# Substitutions in a minibinder against a response regulatory domain-containing protein

The target was a response regulatory domain-containing protein: MRKILAVDDDKDILEVLQFILEDSGYQVDTLSDGHQLFECLNNSLPDLILMDIMLNGLDGRDLCKNVKLNIKTHSIPVIMISASHTISDVLKQDCAPDDFLAKPFDINILLNKIQRQFAA

The starting minibinder was: NRIEQLEEAALEIVREIASELGDAEFLDDAPSSEITPQGRFVLRARAIIDGELARFKAIVWRESDPRVYQAYVLVRRGDRSAVYQRIVRLRQ

Backbone model:
Amino acid sequence: MRKILAVDDDKDILEVLQFILEDSGYQVDTLSDGHQLFECLNNSLPDLILMDIMLNGLDGRDLCKNVKLNIKTHSIPVIMISASHTISDVLKQDCAPDDFLAKPFDINILLNKIQRQFAA
Amino acid sequence: NRIEQLEEAALEIVREIASELGDAEFLDDAPSSEITPQGRFVLRARAIIDGELARFKAIVWRESDPRVYQAYVLVRRGDRSAVYQRIVRLRQ
Repeated sequence: MRKILAVDDDKDILEVLQFILEDSGYQVDTLSDGHQLFECLNNSLPDLILMDIMLNGLDGRDLCKNVKLNIKTHSIPVIMISASHTISDVLKQDCAPDDFLAKPFDINILLNKIQRQFAA
Repeated sequence: NRIEQLEEAALEIVREIASELGDAEFLDDAPSSEITPQGRFVLRARAIIDGELARFKAIVWRESDPRVYQAYVLVRRGDRSAVYQRIVRLRQ
């Protein structure tokens, strides 16, 4: 069973993500405080990370960059989630996410993007 | 007003999903609703569907068009859960 870590400071979004992903057969961990990301990763490595860009007081793009620079975590796919008006910022950032998704998102598009990361 | 329109739209969607799931009777005359700190509308409702309690949570997000919203409807019946997605268009 593949494990997905979802990082978003909005608990309603985390609940939506958890419902979608568990219904599709994934194990899901959620994290509402981005400051705890690397403590979480040190305890357990997910097979994929979903990460919001706007994390109350933090920039998810910086966290993504740190995941990609860390020897233990650099191979974990990261899909960035963003409001549509900020998607150009993802493209200009030196964070190297594996994919990105605009909010509000289509459930089938989310699942297809996740499946592509696991099929690669 | 906009909140009343969102409540009406969310209830209509919840009732449509409930009827797709089975023979549904809603338990509450006044569903609970709120606006989250992020500005999303959330509505909760309960129904009996084919004799089983179902809990609904509708989460409504505005699209870039200010009259258009995405609605995610989370449904829990016992240990089972499901999610549905609908587009909502509000009147002017």

All structures and binding effects described here are computed predictions, and none has been checked by experiment.

## 1. R62Y

Binder R62, on strand 4, only grazed target P104. Its replacement with tyrosine was predicted to be neutral, so the starting design remained the parent. Binder Y72 gained contact with target F105, and binder R76 a salt bridge to target E15, but Y62 itself stayed peripheral, probably too remote to matter.

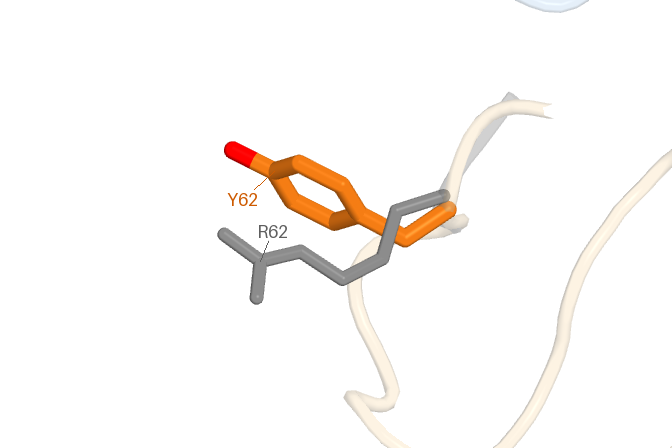
R62Y, with the old side chain gray and the new orange; target residues, blue in other close-ups, are too distant to be drawn. In every panel, a dashed line is a polar contact in that particular model; the discussion ignores those that don't recur across predictions.

## 2. T36I/L74K

Binder T36 on strand 2 lay at the edge of target D12, while L74 on strand 5 rested against the target's helical E15, V16 and F19. The variant was predicted to bind far more weakly and was dropped. It could not be placed reliably on the target. Burying a charge beside hydrophobic residues may have been costly, although neither substitution was tested alone.

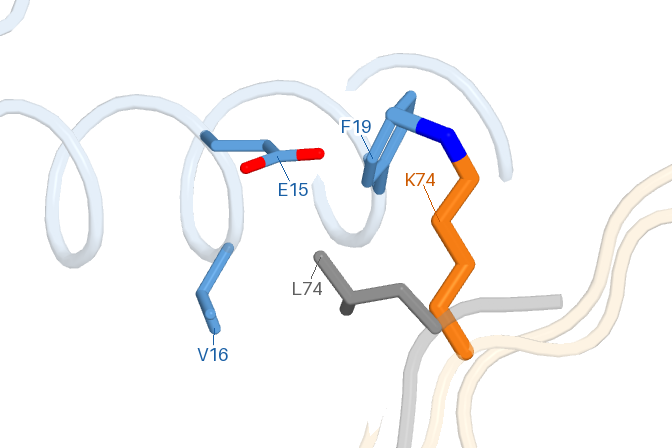
L74K with target E15, V16 and F19.

## 3. Y72L/R76W

On binder strand 5, Y72 contacted target V16 and I107 and hydrogen-bonded to the F105 backbone, while R76 leaned on target F19. The pair was predicted to be highly deleterious and was rejected. No trustworthy binding geometry emerged. Leucine lacks tyrosine's hydroxyl, a plausible cause, but the bulky tryptophan may also have contributed.

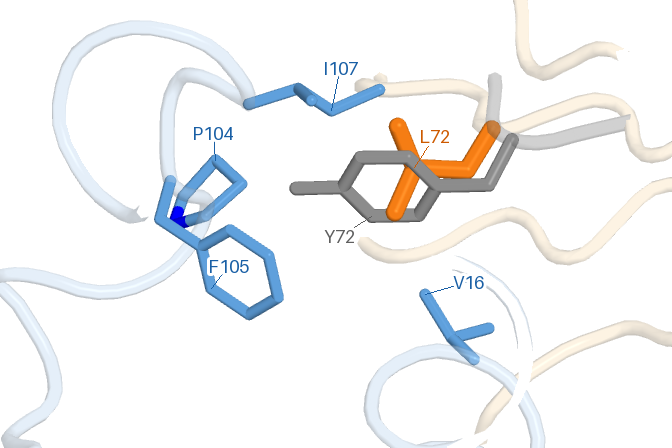
Y72L with target V16, P104, F105 and I107.

## 4. A82S

Binder A82, on strand 6, made marginal contact with target F19. Serine was predicted to be beneficial, and this variant became the parent. S82 brushed both F19 and D23 of the target. A small hydroxyl may suit this polar rim, though such faint contacts do not establish a reason.

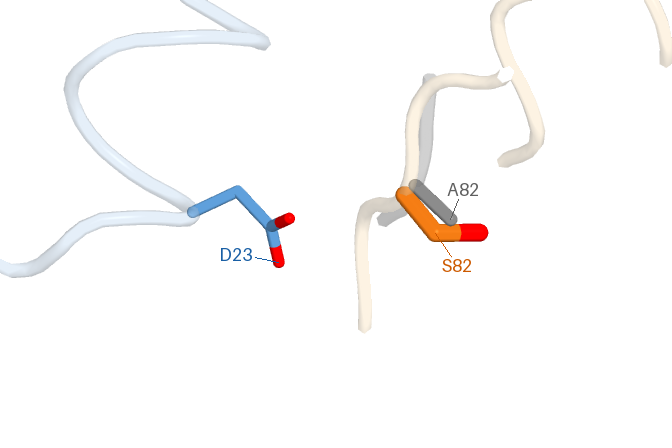
A82S with target D23.

## 5. Q85N

Binder Q85, on strand 6, lay against target I107 and hydrogen-bonded to the backbones of target F105 and I107. With asparagine the modelled interface deteriorated sharply, so glutamine stayed. N85 kept the I107 interactions but lost the F105 bond, and binder K57 lost its salt bridge to target D12. The amide, one methylene shorter, probably lacked the necessary reach.

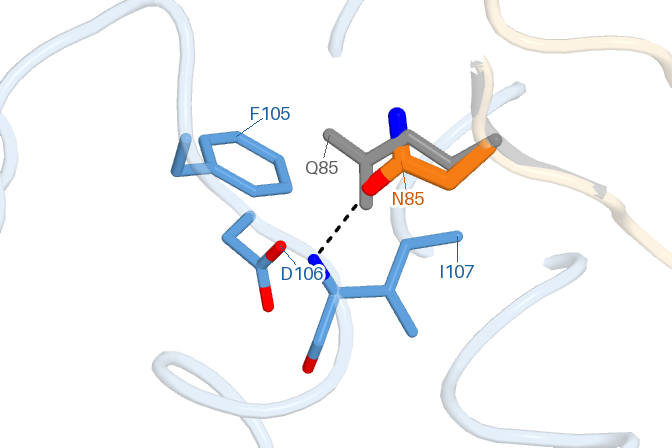
Q85N with target F105, D106 and I107.

## 6. Q70M

Binder Q70, on strand 5, sat against P104 in a target loop. The methionine variant was predicted to bind more tightly and became the parent. M70 kept that contact, its nonpolar chain plausibly a better match for the proline ring. Nearby, binder Y72 gained contact with target F105, and binder Q85 exchanged its F105 backbone bond for a hydrogen bond to target D106.

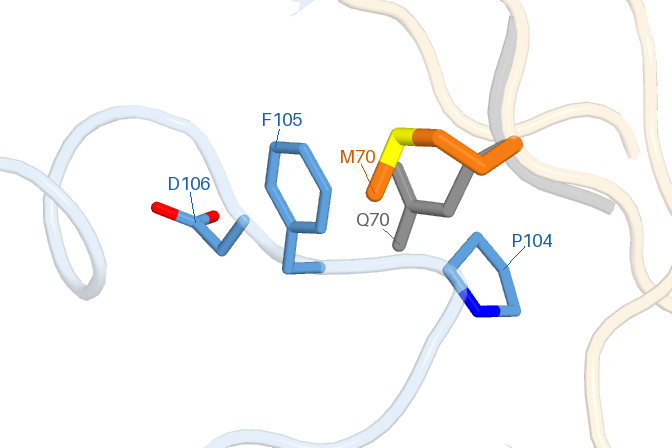
Q70M with target P104, F105 and D106.

## 7. E63L

E63, in a binder loop, also touched target P104. Leucine was predicted to be tolerated without benefit and was not adopted. It made the same contact, suggesting that this position supplied some surface against the proline while its charge mattered little.

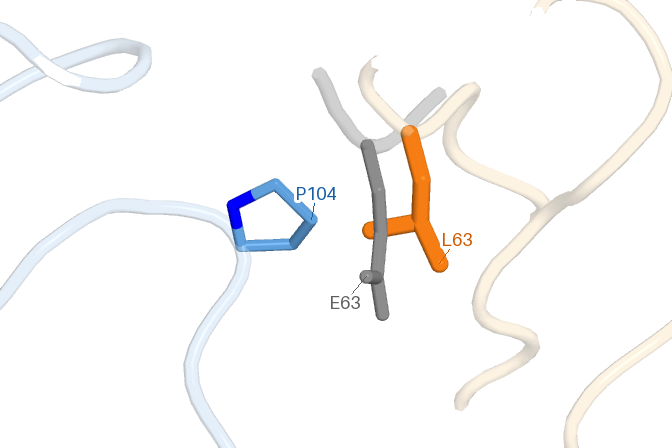
E63L with target P104.

## 8. L74F/V83F

Binder L74 contacted target E15, V16 and F19, and V83 on strand 6 met target F19, I20 and I107. The variant was expected to be a much weaker binder and was discarded. Both rings kept those partners, and F83 added target V16. However, binder Y72 lost its packing against target P104 and F105, and binder R76 left F19. The combined bulk probably displaced neighbours from an already filled patch.

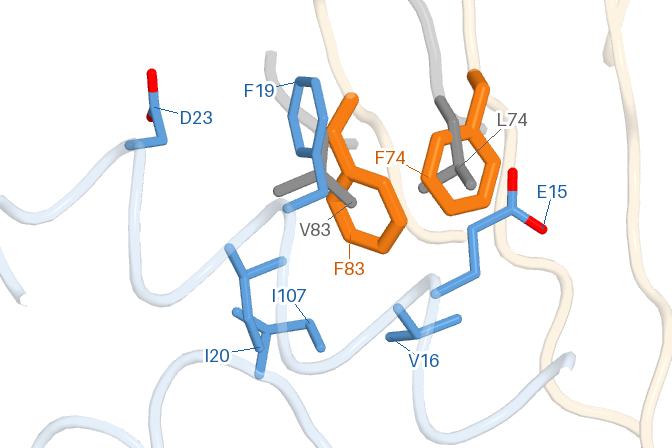
L74F/V83F with target E15, V16, F19, I20, D23 and I107.

## 9. L74H/Y84F

Binder L74 spanned target E15, V16 and F19, whereas Y84 on strand 6 scarcely reached target I107. Together the substitutions were predicted to be deleterious, and the parent stood. H74 retained only F19, and F84 remained marginal. Binder R76 and S81 lost target F19, while binder T36 and R40 gained contacts with target D12. Polar histidine may have covered the helix less well, though its effect was not isolated.

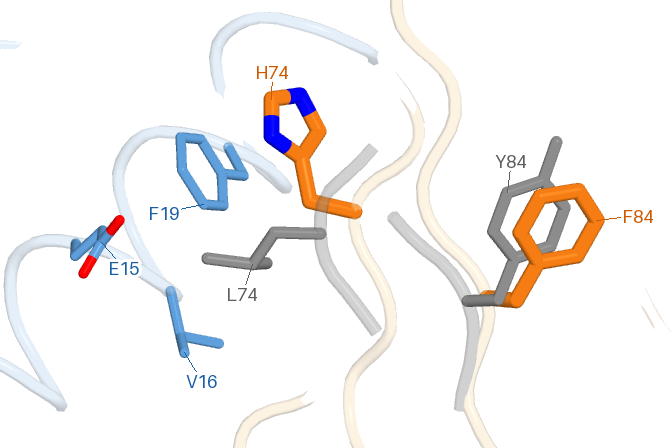
L74H/Y84F with target E15, V16 and F19.

## 10. K57L

Binder K57, on strand 4, formed salt bridges with target D12 and E15. Leucine was predicted to be severely damaging, so lysine was retained. L57 only skimmed E15, and binder V83 lost target F19, although binder W61 gained target K103. This acidic stretch of helix apparently called for a long, positively charged partner.

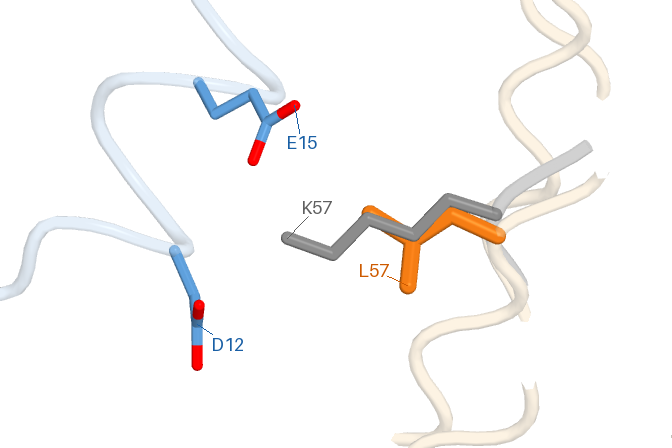
K57L with target D12 and E15.

## 11. I59V

Binder I59, on strand 4, lightly touched target D12 and V16. Valine left predicted binding about the same and was not carried forward. V59 settled more closely against both residues, and binder W61 picked up target K103. Either branched hydrophobic side chain seemed adequate for the space.

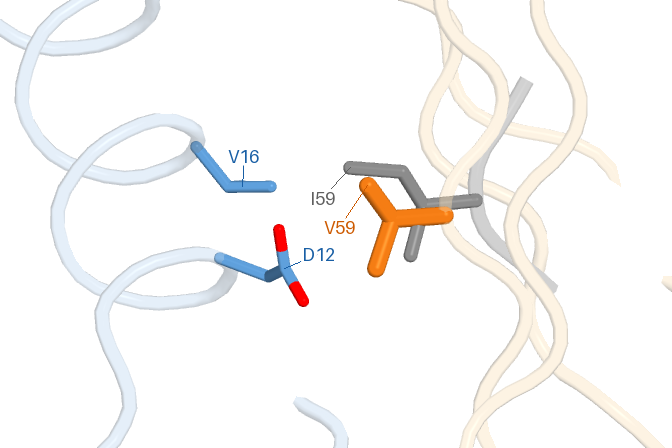
I59V with target D12 and V16.

## 12. R76W/Q85K

Binder R76 touched target F19, while binder Q85 nestled against target D106 and I107, hydrogen-bonding to the former and to the latter's backbone. The variant was predicted to bind much more weakly and was set aside. Its placement was too uncertain to assign contacts. Lysine cannot both donate and accept hydrogen bonds as glutamine does, but R76W, shared with variant 3, could also have been responsible.

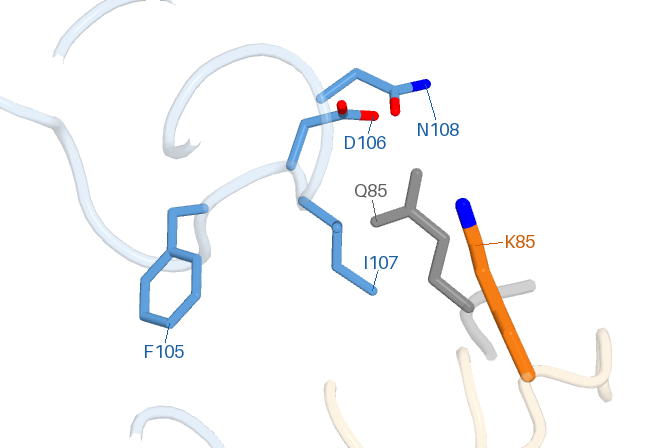
Q85K with target F105, D106, I107 and N108.

## 13. S82D/Q85R

Binder S82 bordered target F19 and D23, and binder Q85 held target D106 and I107. These substitutions were predicted to be strongly deleterious, and neither was kept. Without a dependable model of the complex, the reasons were speculative: aspartate might repel target D23, and arginine might not fit where the amide had bonded.

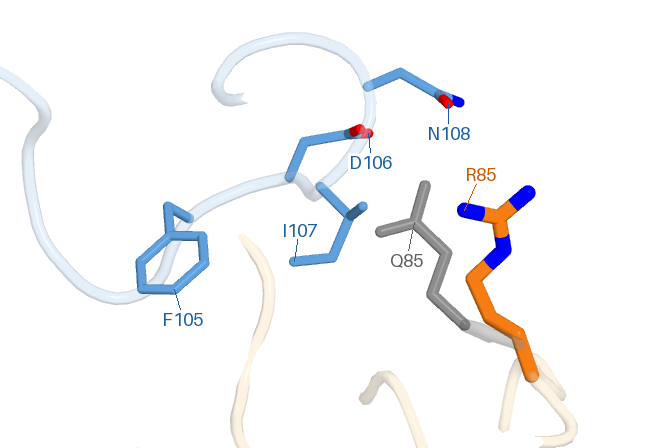
Q85R with target F105, D106, I107 and N108.

## 14. Y72M

In the parent, binder Y72 contacted target V16, P104, F105 and I107 and bonded to the F105 backbone. The modelled interface deteriorated greatly with methionine, which was rejected. M72 lost the hydrogen bond and the P104 contact. Binder E63 also slipped off P104, and binder Q85 lost its packing against target D106. Hydrophobicity alone apparently could not replace a rigid ring bearing a hydroxyl.

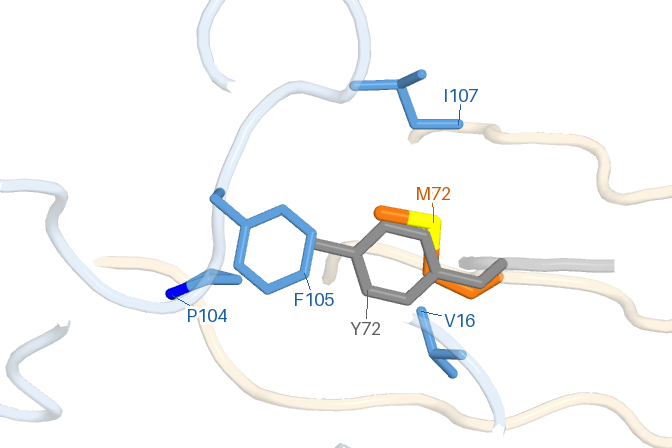
Y72M with target V16, P104, F105 and I107.

## 15. V75I

Binder V75, on strand 5, had only glancing contact with target F19. Isoleucine was predicted to be neutral, leaving the parent unchanged. I75 was equally peripheral. Side chains alternate faces along a strand, so this one probably pointed away from the surface that binder L74 and R76 presented.

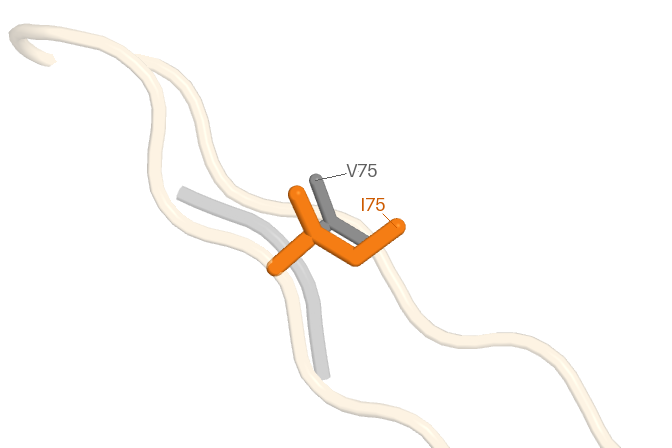
V75I, with no target residue near enough to be drawn.

## 16. I59N

Binder I59, at the fringe of target D12 and V16, was changed to asparagine. The result was expected to be a weaker binder and was not retained. N59 rested against V16 but no longer touched D12. Given that valine was tolerated, polarity seemed a likelier problem than size: a sheltered amide gives up water and needs hydrogen bonds in return.

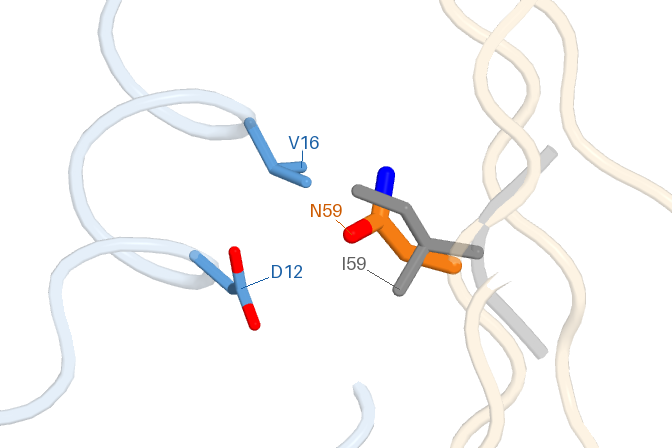
I59N with target D12 and V16.

## 17. E63L/Y72W

Binder E63 touched target P104, and binder Y72 linked target V16 with P104, F105 and I107. The combination was predicted to be very damaging and was dropped. L63 kept its contact, but W72 lost P104 and the F105 backbone bond. Binder M70, L74 and V83 lost target P104, V16 and I107, respectively. Like charges also converged, binder E34 with target D12 and binder R40 with target K103. Because E63L alone was neutral, the oversized indole was the likely cause.

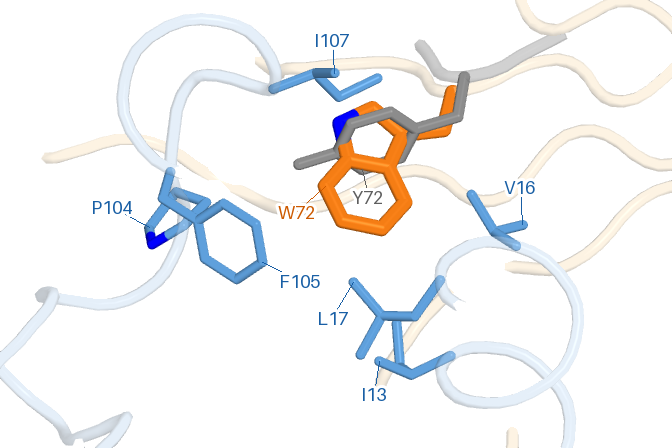
Y72W with target I13, V16, L17, P104, F105 and I107.

## 18. W61F/S81K

Binder W61 on strand 4 lay against target I13 and P104, and S81 on strand 6 against target F19. The pair was predicted to be advantageous and gave the new parent. F61 kept both partners and added target D12 and V16, while K81 kept F19 and formed a salt bridge with target E22. Binder R40 gained packing against D12, and binder R76 lost F19. A better-seated ring, the new charge pair or both could explain the gain.

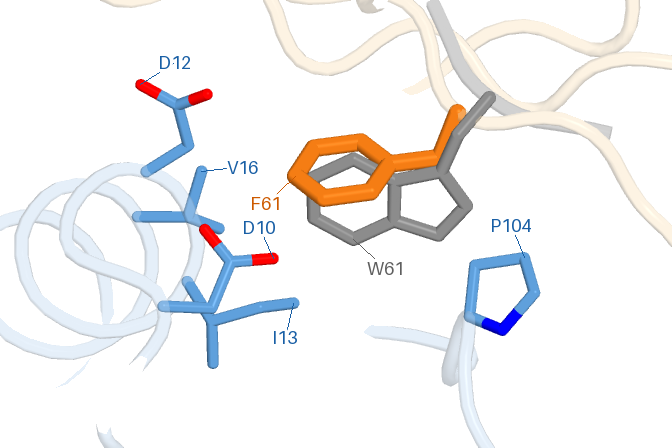
W61F with target D10, D12, I13, V16 and P104.

## 19. Q38R

Q38, in a binder loop, just reached target D12. Arginine was predicted to be neutral and was not adopted. R38 formed a salt bridge with target D10 and a hydrogen bond to the target's D9 backbone, while binder R40 lost its packing against D12. That loss, or the cost of ordering a flexible side chain, may have offset the new bonds.

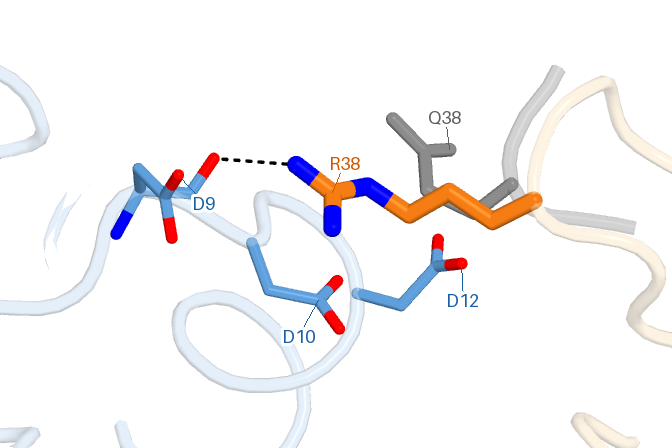
Q38R with target D9, D10 and D12.

## The best design and what the target wants

Variant 18 was the best overall, carrying W61F/Q70M/S81K/A82S. Its interface was modelled with confidence, and it was predicted to bind far more tightly than the starting design.

Its sequence was: NRIEQLEEAALEIVREIASELGDAEFLDDAPSSEITPQGRFVLRARAIIDGELARFKAIVFRESDPRVYMAYVLVRRGDRKSVYQRIVRLRQ

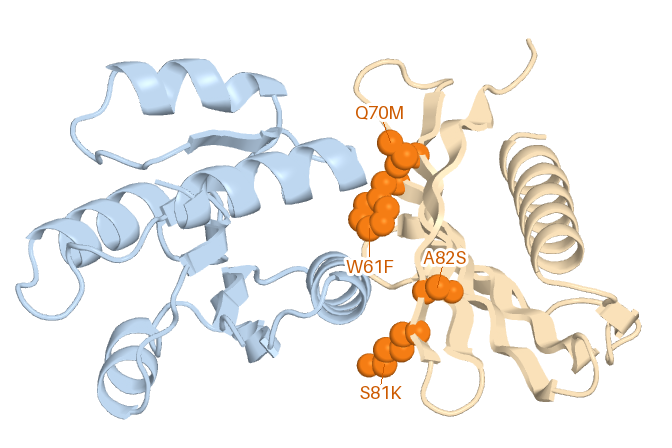
The final complex, with the target pale blue, the binder pale orange and the side chains that differ from the start as orange spheres.

The predictions favored a binder sheet that covered target V16, F19, I20 and I107 with moderately sized hydrophobic side chains, notably L74 and V83. Binder Y72 and Q85 anchored the target's F105 to I107 segment through hydrogen bonds, and every variant replacing either fared much worse. Methionine at binder position 70 suited target P104, position 59 preferred a branched nonpolar residue, and serine helped at 82.

Around this core, the models favored positive charges facing the target's acids: binder R40 near D10 and D12, and K57 near E15. Binder K81, facing target E22, was beneficial together with phenylalanine at 61, though their shares were unresolved.

The predictions argued against removing the charge at binder position 57, enlarging 74 and 83 together, or placing polar residues at 59 and probably 74. The substitutions tried at 38, 62, 63 and 75 offered no predicted gain, even when they added contacts.